Engineer: The target is a MerR family transcriptional regulator from Gammaproteobacteria.

Target sequence: MKIKQHERVTGILLDEESELSLSELCRACGVPAERIIALVEEGVIEPRHRQPQWRFSGICVRRVRRAYTLERDLGINLAGAALAIELLEEIERLQAHLARVEQRRKR

Starting nanobody: EVQLVESGGGLVQPGRSLTLSCAASGSTLSGNIAGWYRQAPGKQRELVAAILYALTNYADSVKGRFTISRDNAKNSIYLQMNSLRPEDTALYYCARNKDLDSGDYYWGQGTQVTVSS

The predicted pose of the binder on its target:
């Protein structure tokens, strides 16, 4: 029975330490390889390794999904999506930091 | 639980204006894509307008006539609909994406807009 092992591997595949092939990334995101290639070319994602084949961090799944949502729903181009994703991630980091600072101040 | 409640629909004559409102509860609209979709009888639901921060997007058929706006203090979005046409007749839904990482949305119940002479 492999369900618990698969769930742990899947959870690991969605973080910085996990690695995905191009085909695995396509399946995880529900997009064709051409879409992933375009995202790499525009700098939305970057493979961790290019030789002998592309390998991606599991975090790339999140970026691929965000780029799709931004492009589909707001009509921005991929260069704009790349910038937006970087800024959104920085906002999230700052919000997390602020929450930790406010927690300590309540003590 | 996120809830979206539309209001402001009704029957209006061609060329007139109408303002739709959508109030959200359970979570903020700020930082998420929010917008208006519509579905006419026998047609697929289509995007009308969407907003994220200062960025807006409109269907070609409504550009220049409709304006989306957001009031973060009221956790609400609005759709100002000017120069209404019979083809704008539809059930109008307020929607907010569940998160920027998914293609899924929270949906309101819809408010009917009917444009008829």
């Amino acid at each position: 029975m492999k369900i618990k092992q698969h769930e742990r591997v899947t959870g690991i595949l969605l973080d910085e330490e996990s690695e995905l092939s191009l085909s695995e990334l396509c399946r995880a995101c529900g997009v064709p390889a051409e879409r992933i290639i375009a995202l790499v070319e525009e700098g939305v994602i970057e493979p961790r390794h290019r030789q002998p084949q592309w390998r991606f961090s599991g975090i790339c799944v999140r970026r691929v999904r965000r780029a799709y949502t931004l492009e589909r729903d707001l009509g921005i181009n991929l260069a704009g999506a790349a910038l937006a994703i970087e800024l959104l991630e920085e906002i999230e980091r700052l919000q997390a930091h602020l929450a930790r600072v406010e927690q300590r101040r309540k003590r | 639980e996120v809830q979206l409640v539309e209001s402001g629909g009704g029957l209006v004559q061609p060329g007139r204006s109408l303002t739709l409102s959508c109030a959200a509860s359970g979570s903020t609209l700020s930082g998420n894509i929010a917008g208006w979709y519509r579905q006419a009888p026998g047609k697929q639901r289509e995007l009308v307008a969407a907003i994220l921060y200062a960025l807006t997007n409109y269907a070609d058929s409504v550009k220049g006539r409709f304006t989306i706006s957001r009031d973060n203090a009221k956790n609400s979005i609005y759709l100002q609909m000017n120069s209404l046409r019979p083809e704008d007749t539809a059930l109008y839904y307020c929607a907010r994406n569940k998160d920027l990482d998914s293609g899924d949305y929270y949906w309101g119940q819809g408010t009917q807009v009917t444009v008829s002479s």

Analyst: Every structure and binding outcome discussed here is a computational prediction, not a measurement.

Engineer: Numbering sequentially along each chain, the first candidate is T56V in the binder's CDR2. What happens?

Analyst: Thr56 only grazes target Leu74. Predicted binding is about the same, so the starting design remains the incumbent. Valine makes no lasting contact, which suggests this position contributes little.

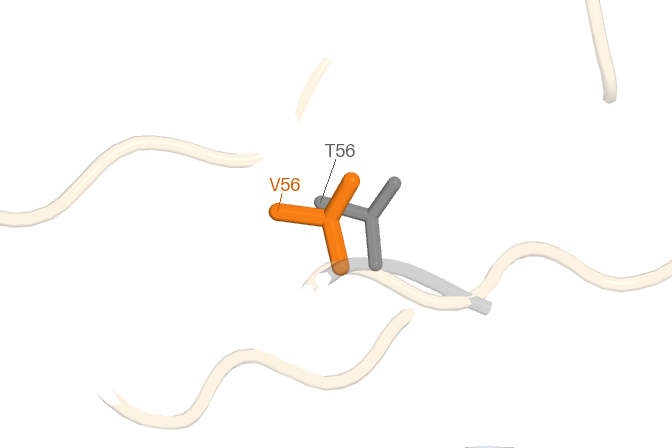
T56V, with the old side chain gray and the new one orange; target residues, blue in close-ups, are too distant to appear here. These views use one predicted model apiece and draw its polar contacts as dashes; the text counts only contacts that most of the models share.

Engineer: What about L52R, in the same loop?

Analyst: Leu52 rests against target Leu74. The candidate is predicted to bind far worse and is dropped. It cannot be placed reliably on the target, but a charged side chain plausibly suits this hydrophobic contact poorly.

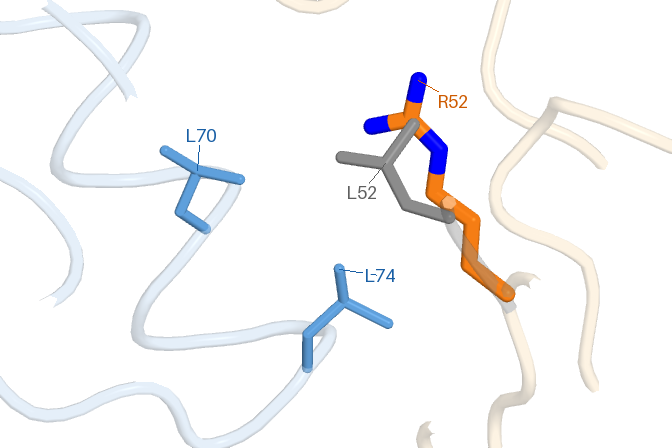
L52R with target Leu70 and Leu74.

Engineer: And L55I, also in CDR2?

Analyst: Leu55 touches target Leu74 and Ile76. The predicted effect is neutral, and the incumbent stays. Isoleucine touches only Leu74, apparently preserving enough hydrophobic contact.

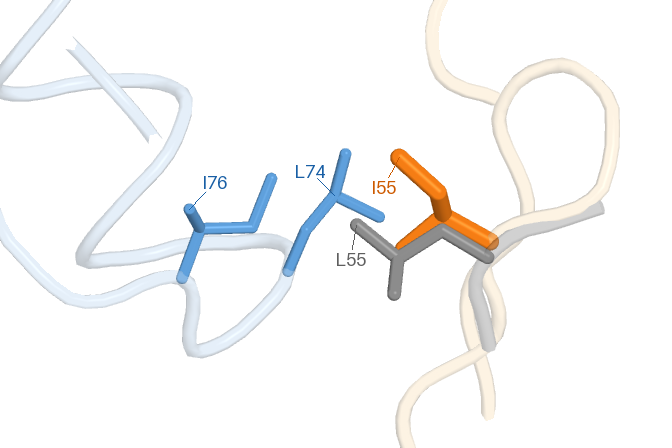
L55I with target Leu74 and Ile76.

Engineer: How does L100Y in CDR3 fare?

Analyst: Leu100 lies against target Arg66 and Leu88 and has a backbone hydrogen bond to target Thr69. Tyrosine underperforms in silico, so leucine stays. No dependable binding arrangement emerges; the ring may be too bulky for this spot.

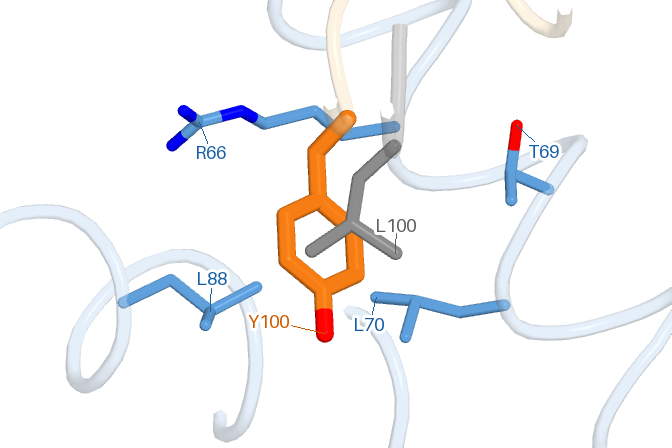
L100Y with target Arg66, Thr69, Leu70 and Leu88.

Engineer: What does G103Y do, further along CDR3?

Analyst: Gly103 just brushes target Arg72. This candidate is predicted to bind better and becomes the incumbent. Tyr103 packs against target Cys29, Arg65 and Tyr68 and hydrogen-bonds to the Cys29 backbone. Binder Tyr105 gains a hydrogen bond to target Arg72, while binder Asp101 loses its salt bridge to target Arg66. The ring probably covers surface that glycine leaves bare, with the hydroxyl anchoring it.

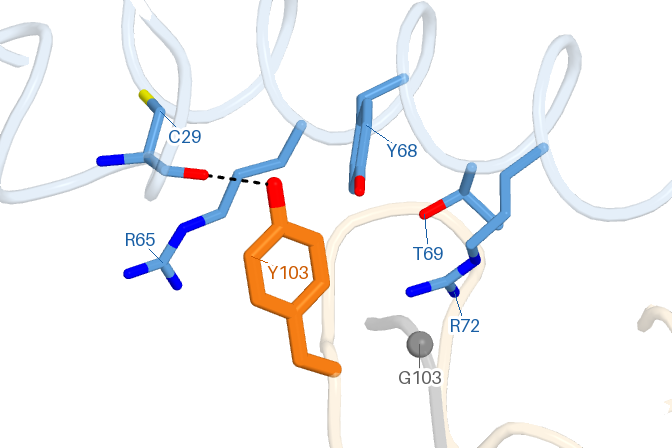
G103Y with target Cys29, Arg65, Tyr68 and Arg72.

Engineer: What does L55I do on this background?

Analyst: Here Leu55 contacts only target Ile76. Predicted binding is essentially unchanged, so the substitution is not kept. Isoleucine reaches both target Leu74 and Ile76, and the two similar side chains seem interchangeable.

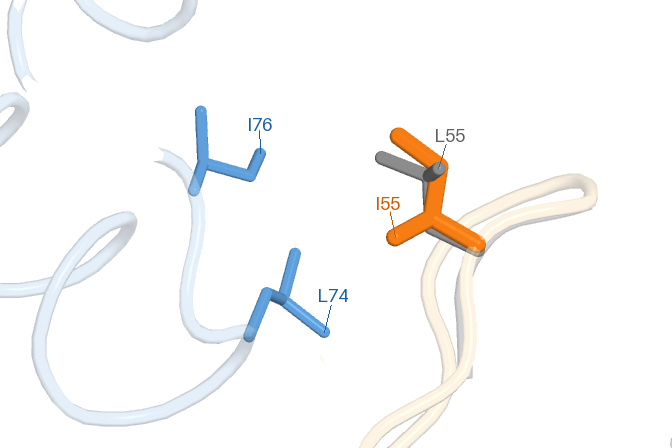
L55I beside target Leu74 and Ile76.

Engineer: What about D101Q in CDR3?

Analyst: Asp101 sits against target Arg62 and forms a salt bridge with it. The predicted effect is positive, and Gln101 joins the incumbent. It still touches Arg62, hydrogen-bonds to target Arg66 and makes a backbone hydrogen bond to target Arg65. Binder Ser102 also gains a backbone bond to Arg65. Hydrogen bonds spread across this arginine cluster may be worth more than the lost charge pair.

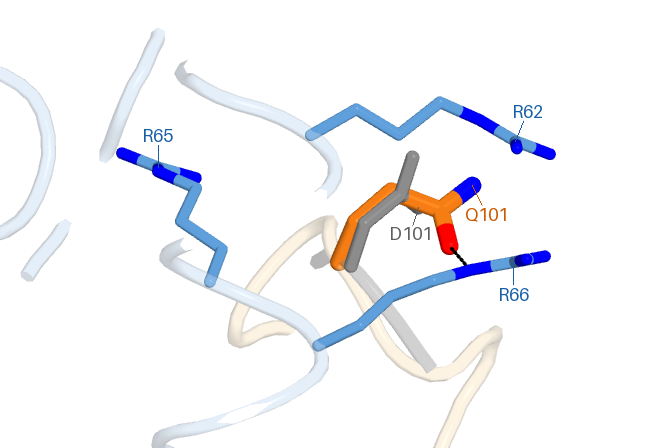
D101Q with target Arg62, Arg65 and Arg66.

Engineer: And A50V in CDR2?

Analyst: Ala50 scarcely reaches target Asp73 and Leu74. The candidate is about level with the incumbent in silico and is set aside. Valine's contact is just as marginal, so its extra bulk seems to add little. The backbone bond from binder Ser102 to target Arg65 disappears without evident cost.

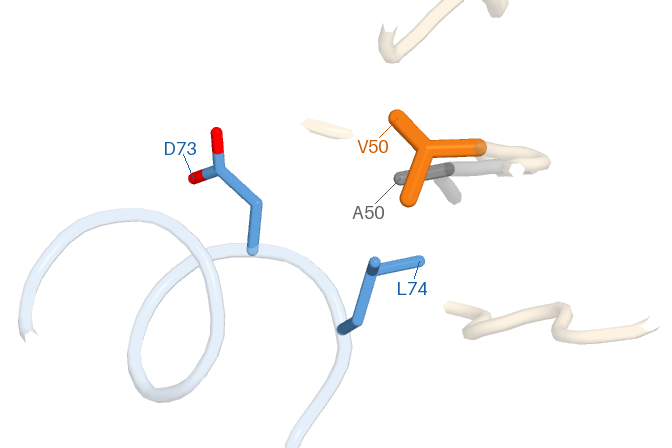
A50V with target Asp73 and Leu74.

Engineer: What happens with Y103F?

Analyst: Tyr103 lies against target Cys29, Arg65 and Tyr68, bonding to the Cys29 backbone. The predicted effect is strongly negative, so tyrosine stays. Phenylalanine retains Arg65 and Tyr68 but loses Cys29 entirely. Binder Leu100 loses its contacts with target Arg66 and Thr69, and binder Ser102 its bond to Arg65. Since only the hydroxyl is removed, that group likely helps seat the whole loop.

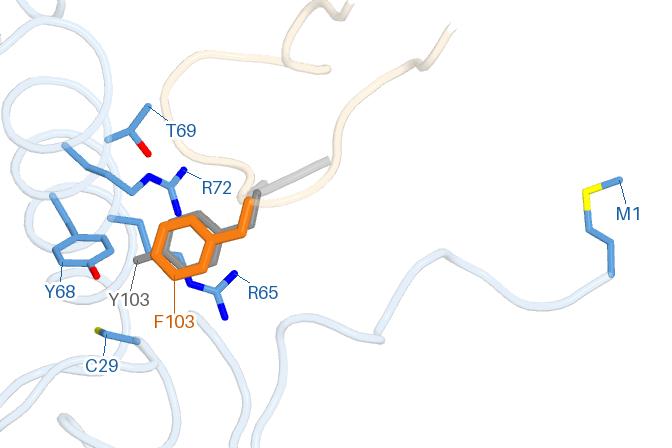
Y103F with target Cys29, Arg65, Tyr68 and Thr69.

Engineer: How about L100T?

Analyst: In the incumbent, Leu100 touches target Arg66 and Leu70, with a backbone hydrogen bond to target Thr69. The candidate is predicted to bind worse and is discarded. Threonine keeps only Arg66. Binder Ile33 gains contact with Thr69, but binder Gln101 and Ser102 lose their bonds to target Arg66 and Arg65, respectively. Threonine is probably too short and polar to replace leucine against Leu70.

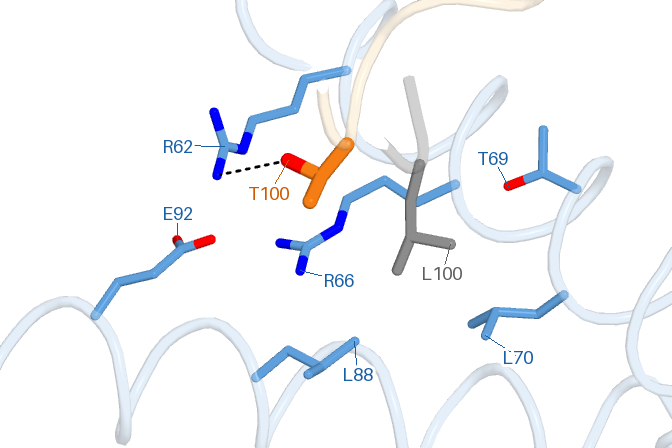
L100T with target Arg66, Thr69 and Leu70.

Engineer: What about N97D and Y103Q together, both in CDR3?

Analyst: Asn97 grazes target Thr69, while Tyr103 engages target Cys29, Arg65 and Tyr68. The pair underperforms by a wide margin in silico, and neither is kept. Asp97 has no stable contact, and Gln103 merely brushes target Arg72. Binder Gln101 and Ser102 lose their hydrogen bonds to the target's arginines. Losing the tyrosine is a plausible cause, but N97D's share cannot be separated.

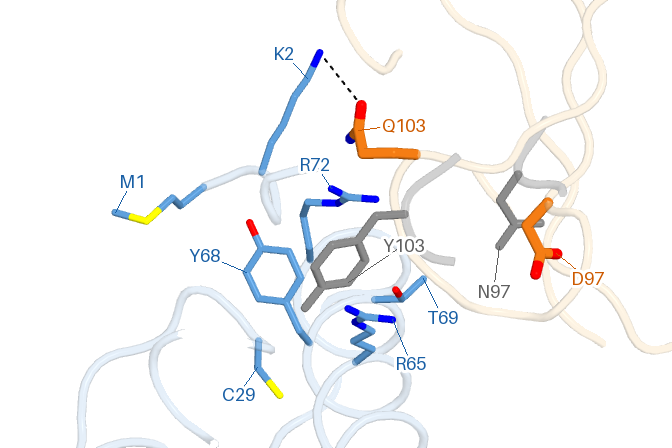
N97D and Y103Q with target Cys29, Arg65, Tyr68, Thr69 and Arg72.

Engineer: And S102I, in the same loop?

Analyst: Ser102 makes a backbone hydrogen bond to target Arg65. With isoleucine, the design is predicted to bind much worse, so serine stays. There is no trustworthy placement to inspect. A50V loses that bond harmlessly, so a likelier explanation is that a bulky, branched side chain crowds or distorts the loop.

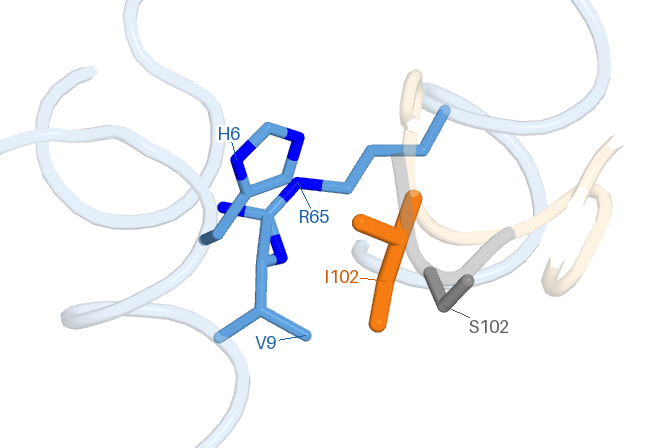
S102I with target His6, Val9 and Arg65.

Engineer: What does L100E do?

Analyst: Leu100 contacts target Arg66 and Leu70 and has its backbone bond to target Thr69. The predicted effect is negative, and the incumbent stands. Glutamate touches target Arg62 and Arg66 and forms a salt bridge with Arg62, but sits near the like-charged target Glu92. Binder Ile33 gains contact with target Thr69 and Leu70, and binder Tyr53 with target Ile91. Meanwhile, binder Gln101, Ser102 and Tyr105 lose hydrogen bonds to target Arg66, Arg65 and Arg72, respectively. Repulsion may contribute, though the tyrosine and threonine results suggest that leucine's size and hydrophobicity matter in themselves.

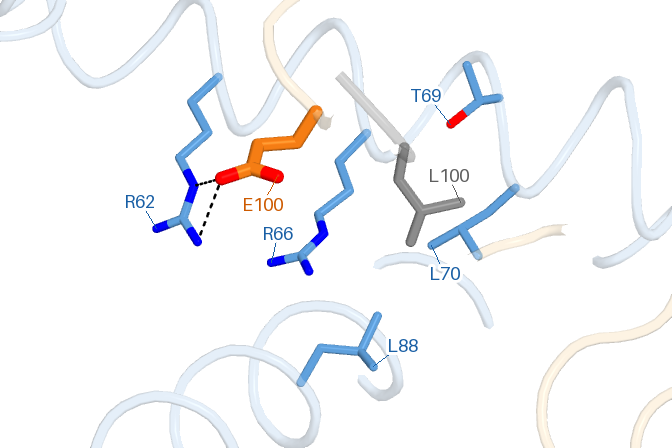
L100E with target Arg62, Arg66, Thr69 and Leu70.

Engineer: How about N32Y in CDR1, combined with L55I?

Analyst: Asn32 has no consistent target contact, and Leu55 touches target Leu74 and Ile76. This candidate outperforms the incumbent in silico, so both substitutions are carried forward. Tyr32 also lacks a consistent contact, Ile55 touches only Leu74, and binder Ser102 loses its bond to target Arg65. These contacts do not explain the gain. L55I alone is neutral on earlier backgrounds, but neither substitution is isolated on this one.

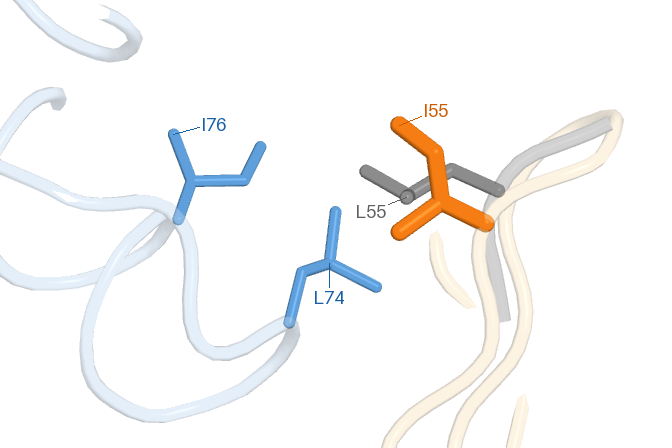
L55I with target Leu74 and Ile76.

Engineer: What happens with Y103M and D104Q in CDR3?

Analyst: Tyr103 bonds to the target's Cys29 backbone and rests on Cys29, Arg65 and Tyr68, while binder Asp104 has no regular target partner. The pair is predicted to bind far worse and is dropped. Its position on the target is uncertain. Methionine lacks both ring and hydroxyl, which may explain the loss, although D104Q could contribute.

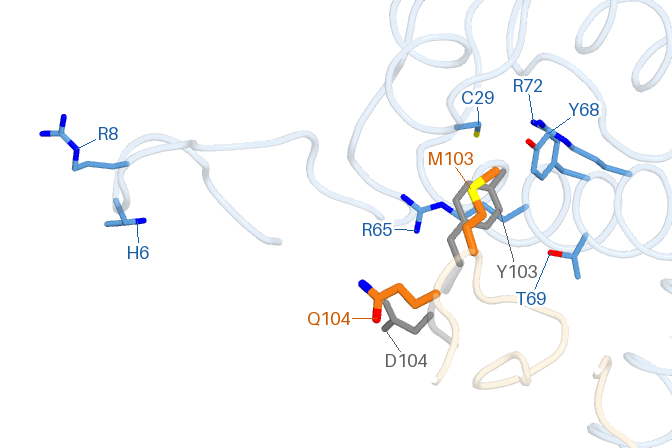
Y103M and D104Q with target Cys29, Arg65, Tyr68 and Arg72.

Engineer: And Y103G with D104E?

Analyst: Again, Tyr103 engages target Cys29, Arg65 and Tyr68, and binder Asp104 makes no lasting contact. The predicted effect is large and negative, so the incumbent stays. Gly103 only skims target Arg72, and Glu104 finds no stable partner. Binder Gln101 loses its backbone bond to Arg65, and binder Tyr105 its bond to Arg72. This fits an anchoring role for the tyrosine, though the two substitutions are not separated here.

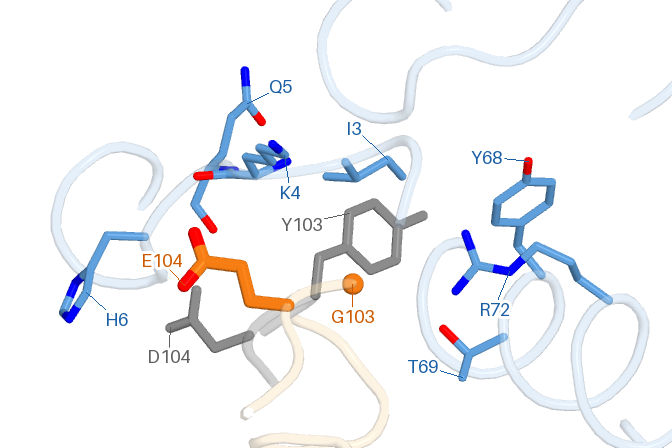
Y103G and D104E with target Tyr68, Thr69 and Arg72.

Engineer: Which design is best overall?

Analyst: The one carrying N32Y, L55I, D101Q and G103Y. It is predicted to bind far better than the starting nanobody, and its interface is modelled with confidence.

Final sequence: EVQLVESGGGLVQPGRSLTLSCAASGSTLSGYIAGWYRQAPGKQRELVAAILYAITNYADSVKGRFTISRDNAKNSIYLQMNSLRPEDTALYYCARNKDLQSYDYYWGQGTQVTVSS

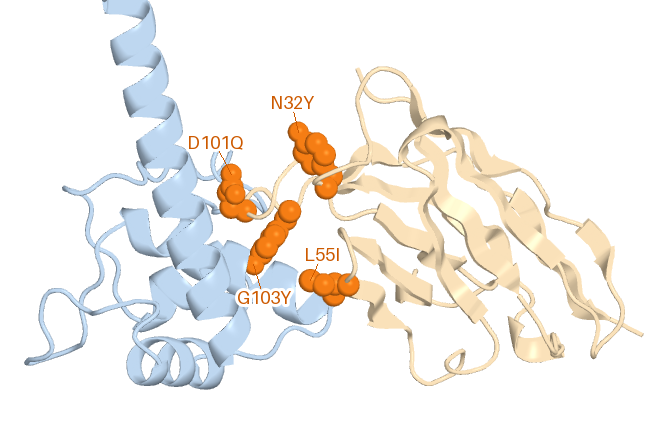
The whole final complex, with the target pale blue, the binder pale orange and side chains that differ from the start as orange spheres.

Engineer: What does this target want from a binder?

Analyst: The predictions favor a CDR3 fitted to the target's arginine-rich helical surface. Binder position 103 does best with tyrosine, its ring against target Arg65 and Tyr68 and its hydroxyl at the target's Cys29 backbone. Position 101 favors neutral, hydrogen-bonding glutamine over aspartate among target Arg62, Arg65 and Arg66. Position 100 favors leucine against target Arg66 and Leu70, while binder Tyr105 hydrogen-bonds to target Arg72 and Asp73.

Nearby, the binder's hydrophobic Ile33, Leu52 and Ile55 gather around target Leu74, with leucine apparently also acceptable at 55. Binder Asn57 bonds to the backbone of target Asp73, which framework Leu47 also touches.

The predictions argue against removing the hydroxyl at 103, placing arginine at 52 or isoleucine at 102, and making position 100 aromatic, small and polar, or acidic. Despite the target's arginines, they favor shape fit and hydrogen bonding over negative charge at binder positions 100 and 101.